Editing a nanobody against a RelE/ParE family toxin

The target is a RelE/ParE family toxin from a type II toxin-antitoxin system of Oxalobacteraceae. The site of interest spans helical surface, neighbouring strands near the N-terminus and adjoining loops, and mixes charged with hydrophobic side chains.

Target sequence: MSNSSVKPARLAIRWSSTARRSLDRTIAHIHAEDASASQLVLRRLQNALDVIADQPGIGTLTDRRDTRRFPIPKTGHTIDYRVHQGEILVTRWARQRRKG

Starting nanobody: EVQLVESGGGLVQPGGSLRLSCAASGFTFDDNNMYWVRQAPGKGLEWVATIYPDGDGRYYVDSVKGRFTISRDNAKKSLYLQMNSLRAEDTAVYYCARYEGFYFNLFNTEPRKLYRGQGTLVTVSS

Predicted structure:
């Protein structure tokens, strides 16, 4: 009786065209050097997106209206997102700025 | 076949502690977020805690922060929930869970299906 028909309360995730193209470029670049590394980045992103879907308020508020930032562990990248019309909209995929 | 088997539930007084365990098999445990979710009598399913595959990200619902600790042992394919300072409101069936159907379709808006075990009952009562 592993009935999983009970739907958890989580928001759907969409990606803006800009964020999607940015991710695609990053993945293509990494994949050309090491296909296993690109798959690992995608898995880490998927895991982070699951956390955001369960807890949309987890990211750090930015100075942009209603936009939060969440680092993707061990990838050197962050995403920006907001809750929009009952969904999570990922608006940016970007390299994490080096602190130096 | 995927199996998630929870244990460690029981009856405990308010302020008490319990440690829940979950034995996992039938999938690559080390690659998956793992979850504790719970269902109080007559209520819907509530997310409690999440842990990343390598254990370095742990997240909790606000009502349990500071009291519950999620952990995992990837060598033993096991997930744990240490529950301290238990309250009557924590009474629920607790389930070990993971999402399935996640192969890199990040742009698909359909929710991934949650798989859970049979659960272990925690009753907090004086």

Every complex here is predicted, and effects on binding are read from how its interface scores, so nothing is measured. Residues are numbered sequentially along each chain, with no antibody scheme. Each mutant is made from the baseline, the best design so far. At the outset that is the starting nanobody, which cannot be placed reliably on the toxin, so its residues have no contacts we can trust.

We begin with Asn33→Leu + Tyr52→Val, which puts aliphatic side chains into the binder's CDR1 and CDR2. Predicted affinity falls, and the pair is dropped. The placement stays uncertain, so neither edit can be singled out.

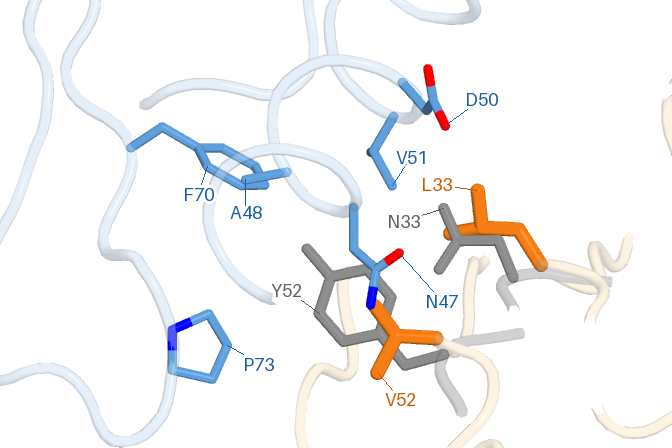
Asn33→Leu + Tyr52→Val, with old side chains in gray, new ones in orange, and target residues including Asn47, Asp50, Val51 and Pro73 in blue. Here and below, any dashes link polar atoms that lie close in one sampled model; the text follows the consensus of the predictions, so the two can differ.

Tyr99→Gln + Lys113→Leu takes an aromatic ring and a positive charge out of CDR3. This mutant is inferior by the score and is set aside, with no dependable interface to explain why.

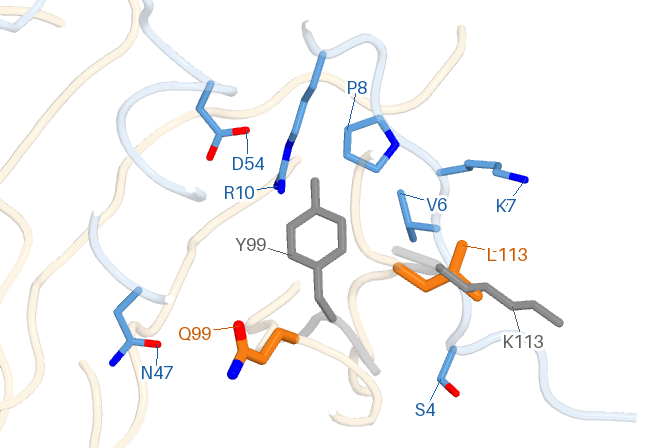
Tyr99→Gln + Lys113→Leu, shown with target Ser4, Lys7, Arg10 and Asp54.

Phe107→Leu, also in CDR3, swaps a ring for a smaller hydrophobic group. Predicted affinity is essentially unchanged, so the phenylalanine stays. Leu107 rests against target Arg20, whose long aliphatic stem could plausibly accommodate either side chain.

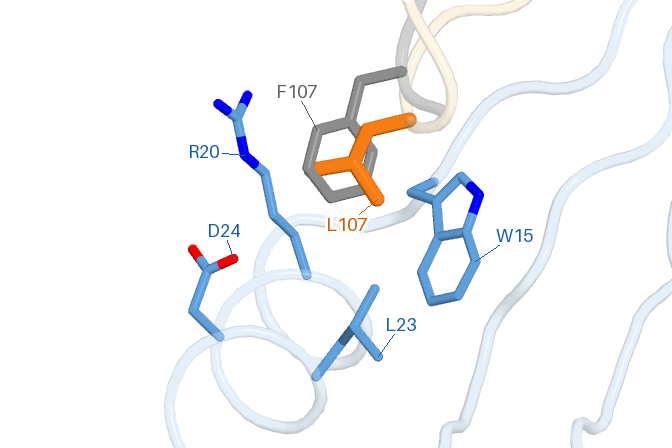
Phe107→Leu beside target Trp15, Arg20, Leu23 and Asp24.

Asn33→Glu + Phe107→Glu adds an acid to both CDR1 and CDR3. The mutant is predicted to bind worse and is discarded. Carboxylates are costly to bury without a partner, but with no settled orientation that is only a guess at the cause.

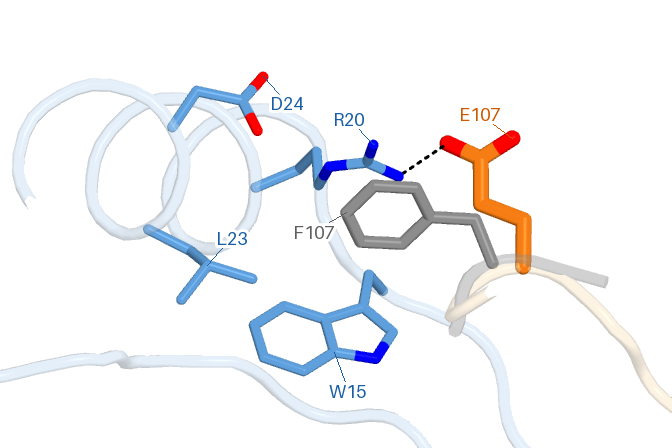
The Phe107→Glu edit with target Trp15, Arg20, Leu23 and Asp24.

Lys113→Thr replaces a long cation in CDR3 with a short, neutral side chain. It scores about level with the baseline and is not kept. Thr113 makes no persistent contact with the toxin, which suggests it has little to add.

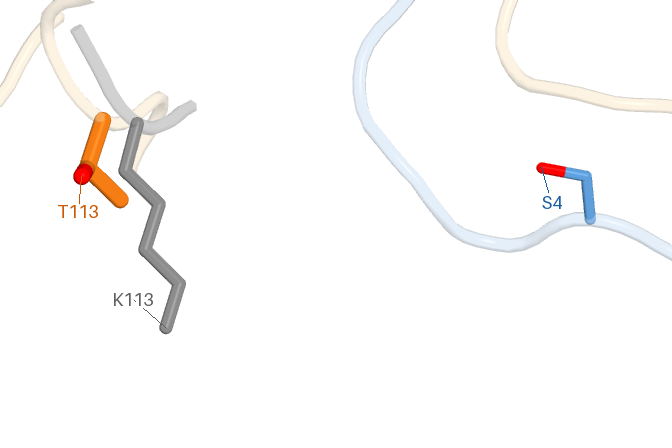
Lys113→Thr, shown with target Ser4.

Tyr52→Thr + Tyr59→Asp turns two CDR2 aromatics into small polar residues. Predicted affinity drops, and both tyrosines stay. The loss of broad packing surfaces may matter, though the complex is too uncertain to show it.

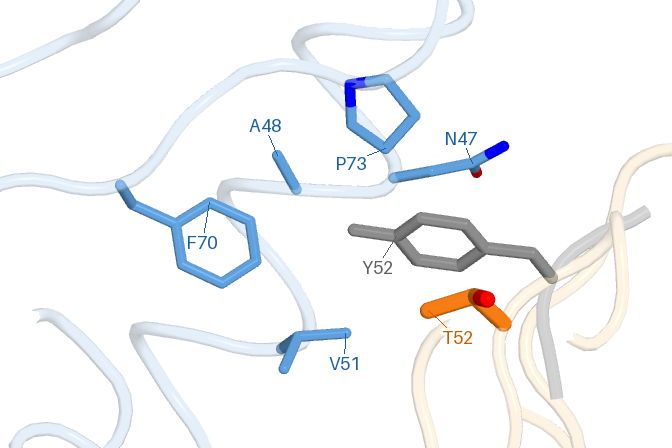
The Tyr52→Thr edit with target Asn47, Val51, Phe70 and Pro73.

Pro111→Arg + Arg112→Asp frees the CDR3 backbone at one position and reverses the charge at the next. The result is inferior by the score, and the baseline stands. No reliable binding mode emerges to help separate flexibility from charge.

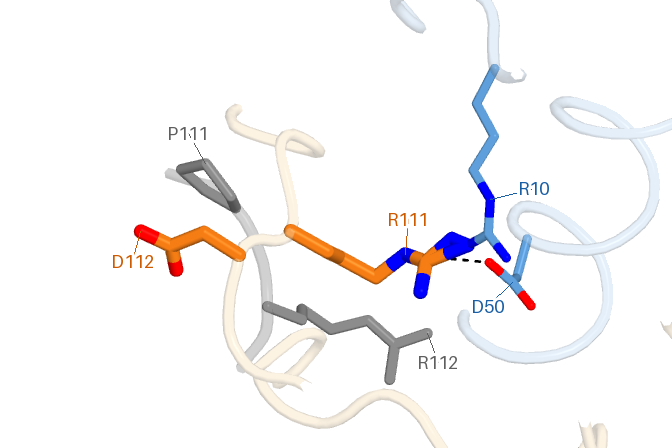
Pro111→Arg + Arg112→Asp near target Arg10 and Asp50, with the old binder superimposed on the new pose.

Arg112→Lys keeps that CDR3 charge but carries it on an amine. It is predicted to bind worse, so arginine is retained. The placement is again unresolved, but since the edit stands alone, I would infer that the reach or hydrogen bonding of the guanidinium matters beyond its charge.

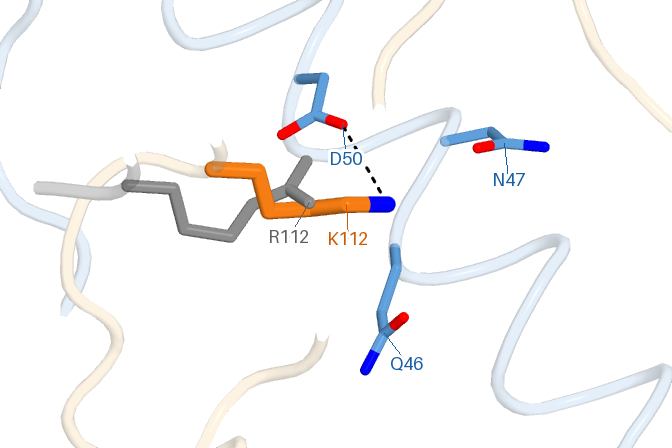
Arg112→Lys with target Gln46, Asn47 and Asp50.

Tyr35→His + Lys113→Gln puts a smaller ring in CDR1 and a neutral amide in CDR3. Predicted affinity falls, and neither edit is carried forward. There are no trustworthy contacts to interpret.

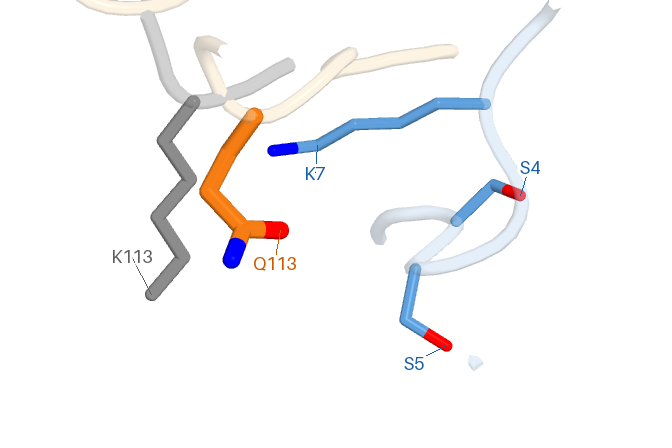
The Lys113→Gln edit beside target Ser4, Ser5 and Lys7.

Tyr35→His + Leu106→Ala combines the same histidine with a shortened hydrophobic residue in CDR3. This too is inferior by the score and is dropped, its orientation undetermined. Histidine is common to both losses, but its companion edit could be responsible in each case.

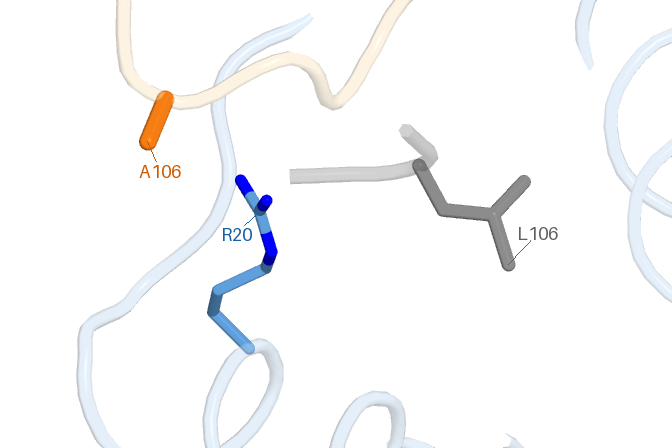
The Leu106→Ala edit near target Arg20, with the old binder overlaid on the new pose.

Tyr59→Val exchanges a CDR2 ring for a small branched side chain. Predicted binding hardly moves, and the baseline is unchanged. With the nanobody still not clearly positioned, this says little about what the tyrosine could do in a formed interface.

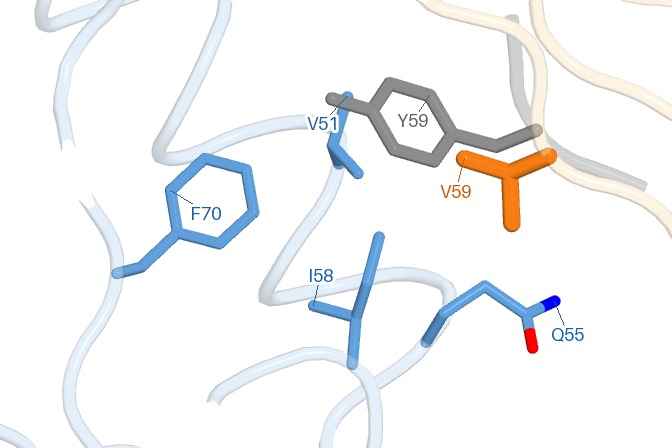
Tyr59→Val with target Val51, Gln55, Ile58 and Phe70.

Asn33→Leu + Tyr35→Arg gives CDR1 a hydrophobic side chain and a cation. Predicted affinity rises sharply, and this mutant becomes the baseline. The nanobody now has a defined position, with its Leu33 against target Asn47 and its Arg35 lying against target Asp54 in a salt bridge. A plausible reading is that the charge pair fixes the orientation while leucine covers neighbouring helix surface. Neither tyrosine nor a mostly neutral histidine would offer that salt bridge. Still, Arg35 is not tested alone, and the earlier Leu33 came with an edit at position 52, so the credit belongs to the pair.

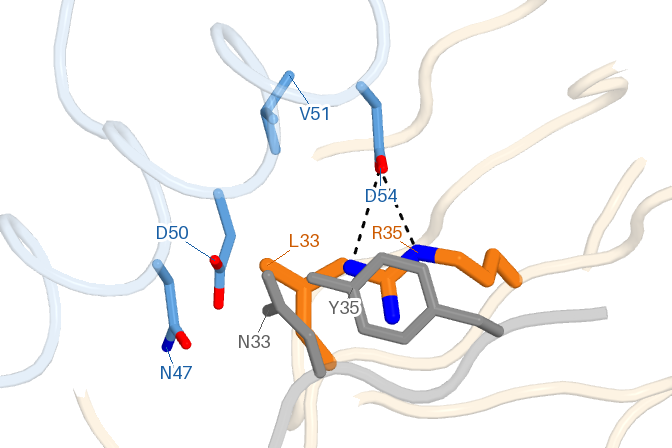
Asn33→Leu + Tyr35→Arg with target Asn47, Asp50, Val51 and Asp54.

Tyr52→Phe + Gly57→Ala removes a hydroxyl and adds a methyl in CDR2. In the baseline, binder Tyr52 hydrogen bonds to the backbone of target Arg44 and Ala48 and sits among target Arg44, Asn47, Val51 and Pro73, while binder Gly57 has no lasting contact. The mutant is predicted to bind better, and both edits are kept. Phe52 still meets Arg44, Asn47 and Pro73, and Ala57 also reaches that proline. Elsewhere, binder Tyr103 loses a hydrogen bond to target Arg10, and binder Arg112 is no longer close to that like charge. The patch around Pro73 may suit nonpolar cover more than a hydroxyl, and reduced repulsion may help, but the two edits cannot be separated.

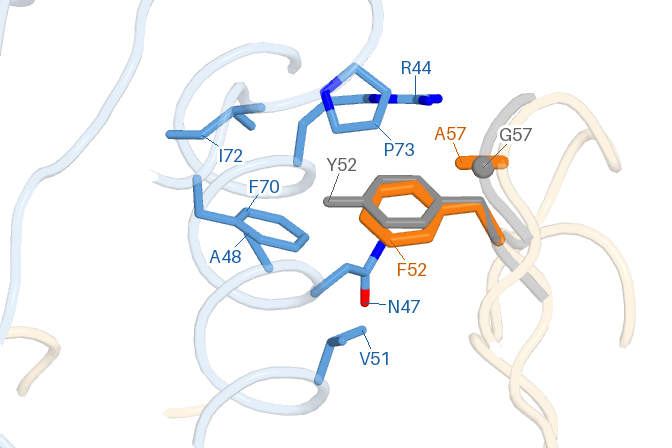
Tyr52→Phe + Gly57→Ala among target Arg44, Asn47, Ala48, Val51 and Pro73.

Asp56→Glu lengthens a CDR2 acid by one methylene. The aspartate forms salt bridges with target Arg44 and Lys74 and also leans against the lysine. Predicted affinity falls, so Asp56 stays. Glu56 still touches Lys74 but makes neither salt bridge. Binder Phe52 also loses contact with target Arg44, and the backbone hydrogen bond between binder Tyr103 and target Gln46 disappears. The shorter side chain probably holds its carboxylate where both cations can reach it.

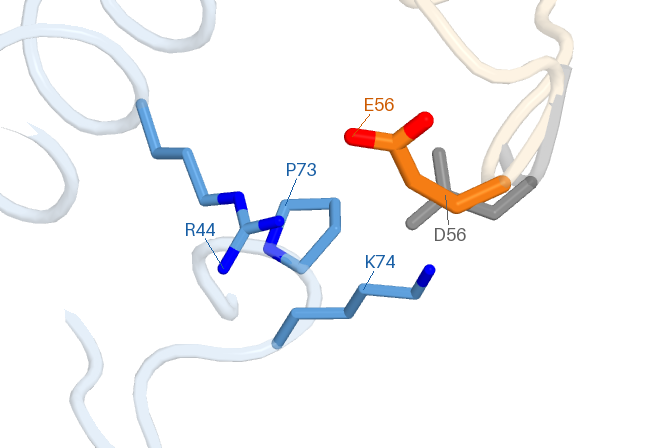
Asp56→Glu with target Arg44, Pro73 and Lys74.

Tyr99→Arg alters a CDR3 residue that hydrogen bonds to target Arg10 and Asp54 and lies along Arg10. The mutant is superior by the score and becomes the baseline. Arg99 forms salt bridges with target Asp50 and Asp54 and contacts Ala53. Binder Leu33 now reaches target Asp50, and binder Phe102 settles against target Ile13 and Leu49, while binder Tyr103 gives up its contacts with target Gln46. The two target aspartates are one helical turn apart, so a single guanidinium can engage both. That likely explains the gain, along with the new packing, and the neutral glutamine tried here earlier could supply no such charge.

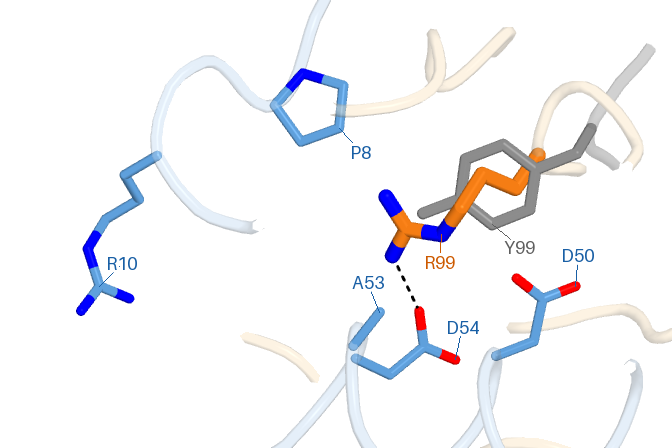
Tyr99→Arg with target Arg10, Asp50, Ala53 and Asp54.

Asp54→Gln + Leu106→Lys changes the binder's own Asp54, in CDR2, which forms a salt bridge with target Arg44. Leu106, in CDR3, nestles against target Trp15, Leu45 and Gln46 and has a backbone hydrogen bond to Trp15. Predicted affinity stays about the same, and the edits are not adopted. Gln54 holds Arg44 through a hydrogen bond, while Lys106 only grazes target Asp24. Binder Phe102 leaves target Leu49, and binder Asn108 and Thr109 lose hydrogen bonds to target Arg14, but binder Arg35 gains a salt bridge to target Asp50. That gain may offset the losses, although the contacts do not fully explain the tie.

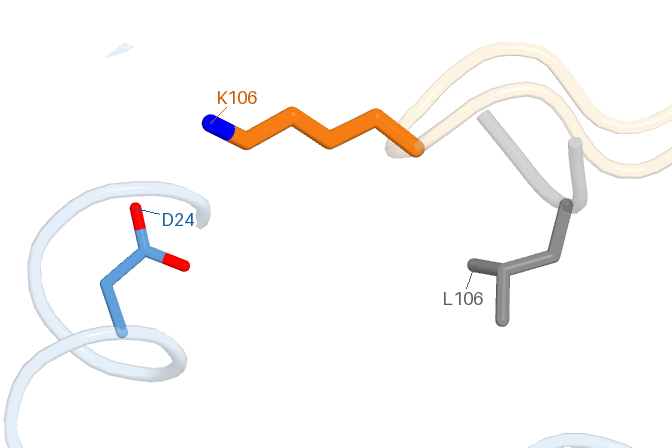
The Leu106→Lys edit near target Asp24, with the old binder superimposed on the new pose.

The best design overall carries Asn33→Leu + Tyr35→Arg + Tyr52→Phe + Gly57→Ala + Tyr99→Arg. It is predicted to bind far better than the starting nanobody, and its interface is modelled with confidence.

Final sequence: EVQLVESGGGLVQPGGSLRLSCAASGFTFDDNLMRWVRQAPGKGLEWVATIFPDGDARYYVDSVKGRFTISRDNAKKSLYLQMNSLRAEDTAVYYCARREGFYFNLFNTEPRKLYRGQGTLVTVSS

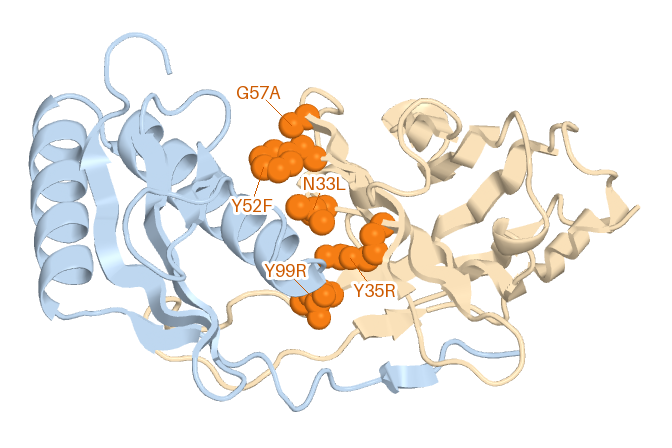
The whole final complex, with the target in pale blue, the binder in pale orange and the side chains that differ from the start as orange spheres.

What the predictions favor most clearly is positive charge facing the toxin's Asp50 and Asp54. Binder Arg35 pairs with Asp54, Arg112 with Asp50, and Arg99 with both. Next to this they favor nonpolar side chains, with binder Leu33, Phe52 and Ala57 covering the surface around target Asn47, Val51 and Pro73, though each arrived as part of a paired edit. Binder Tyr59 extends that cover to target Ile58 and Phe70. The basic patch of target Arg44 and Lys74 is best met by a short acid at binder position 56, whereas binder position 54 may tolerate a neutral hydrogen bonding group.

Much of the remaining modelled interface comes from CDR3. Hydrophobic residues at binder positions 102, 106 and 107 cover target Ile13, Trp15, Leu23, Leu45 and Leu49, with some apparent latitude at 106 and 107. Binder Phe107, Thr109, Leu114 and framework Arg116 pair main chain to main chain with target Trp15, Ile13, Val6 and Ser4, respectively.

The predictions argue against lengthening binder Asp56 or replacing Arg112 with lysine, even though both edits preserve charge. More tentatively, because the evidence comes from paired edits in poorly defined complexes, they disfavor small side chains at binder position 52, histidine at 35, and acids at 33, 107 or 112. A binder for this site is expected to do best when its charges match the toxin's in both sign and reach, with nonpolar packing between them.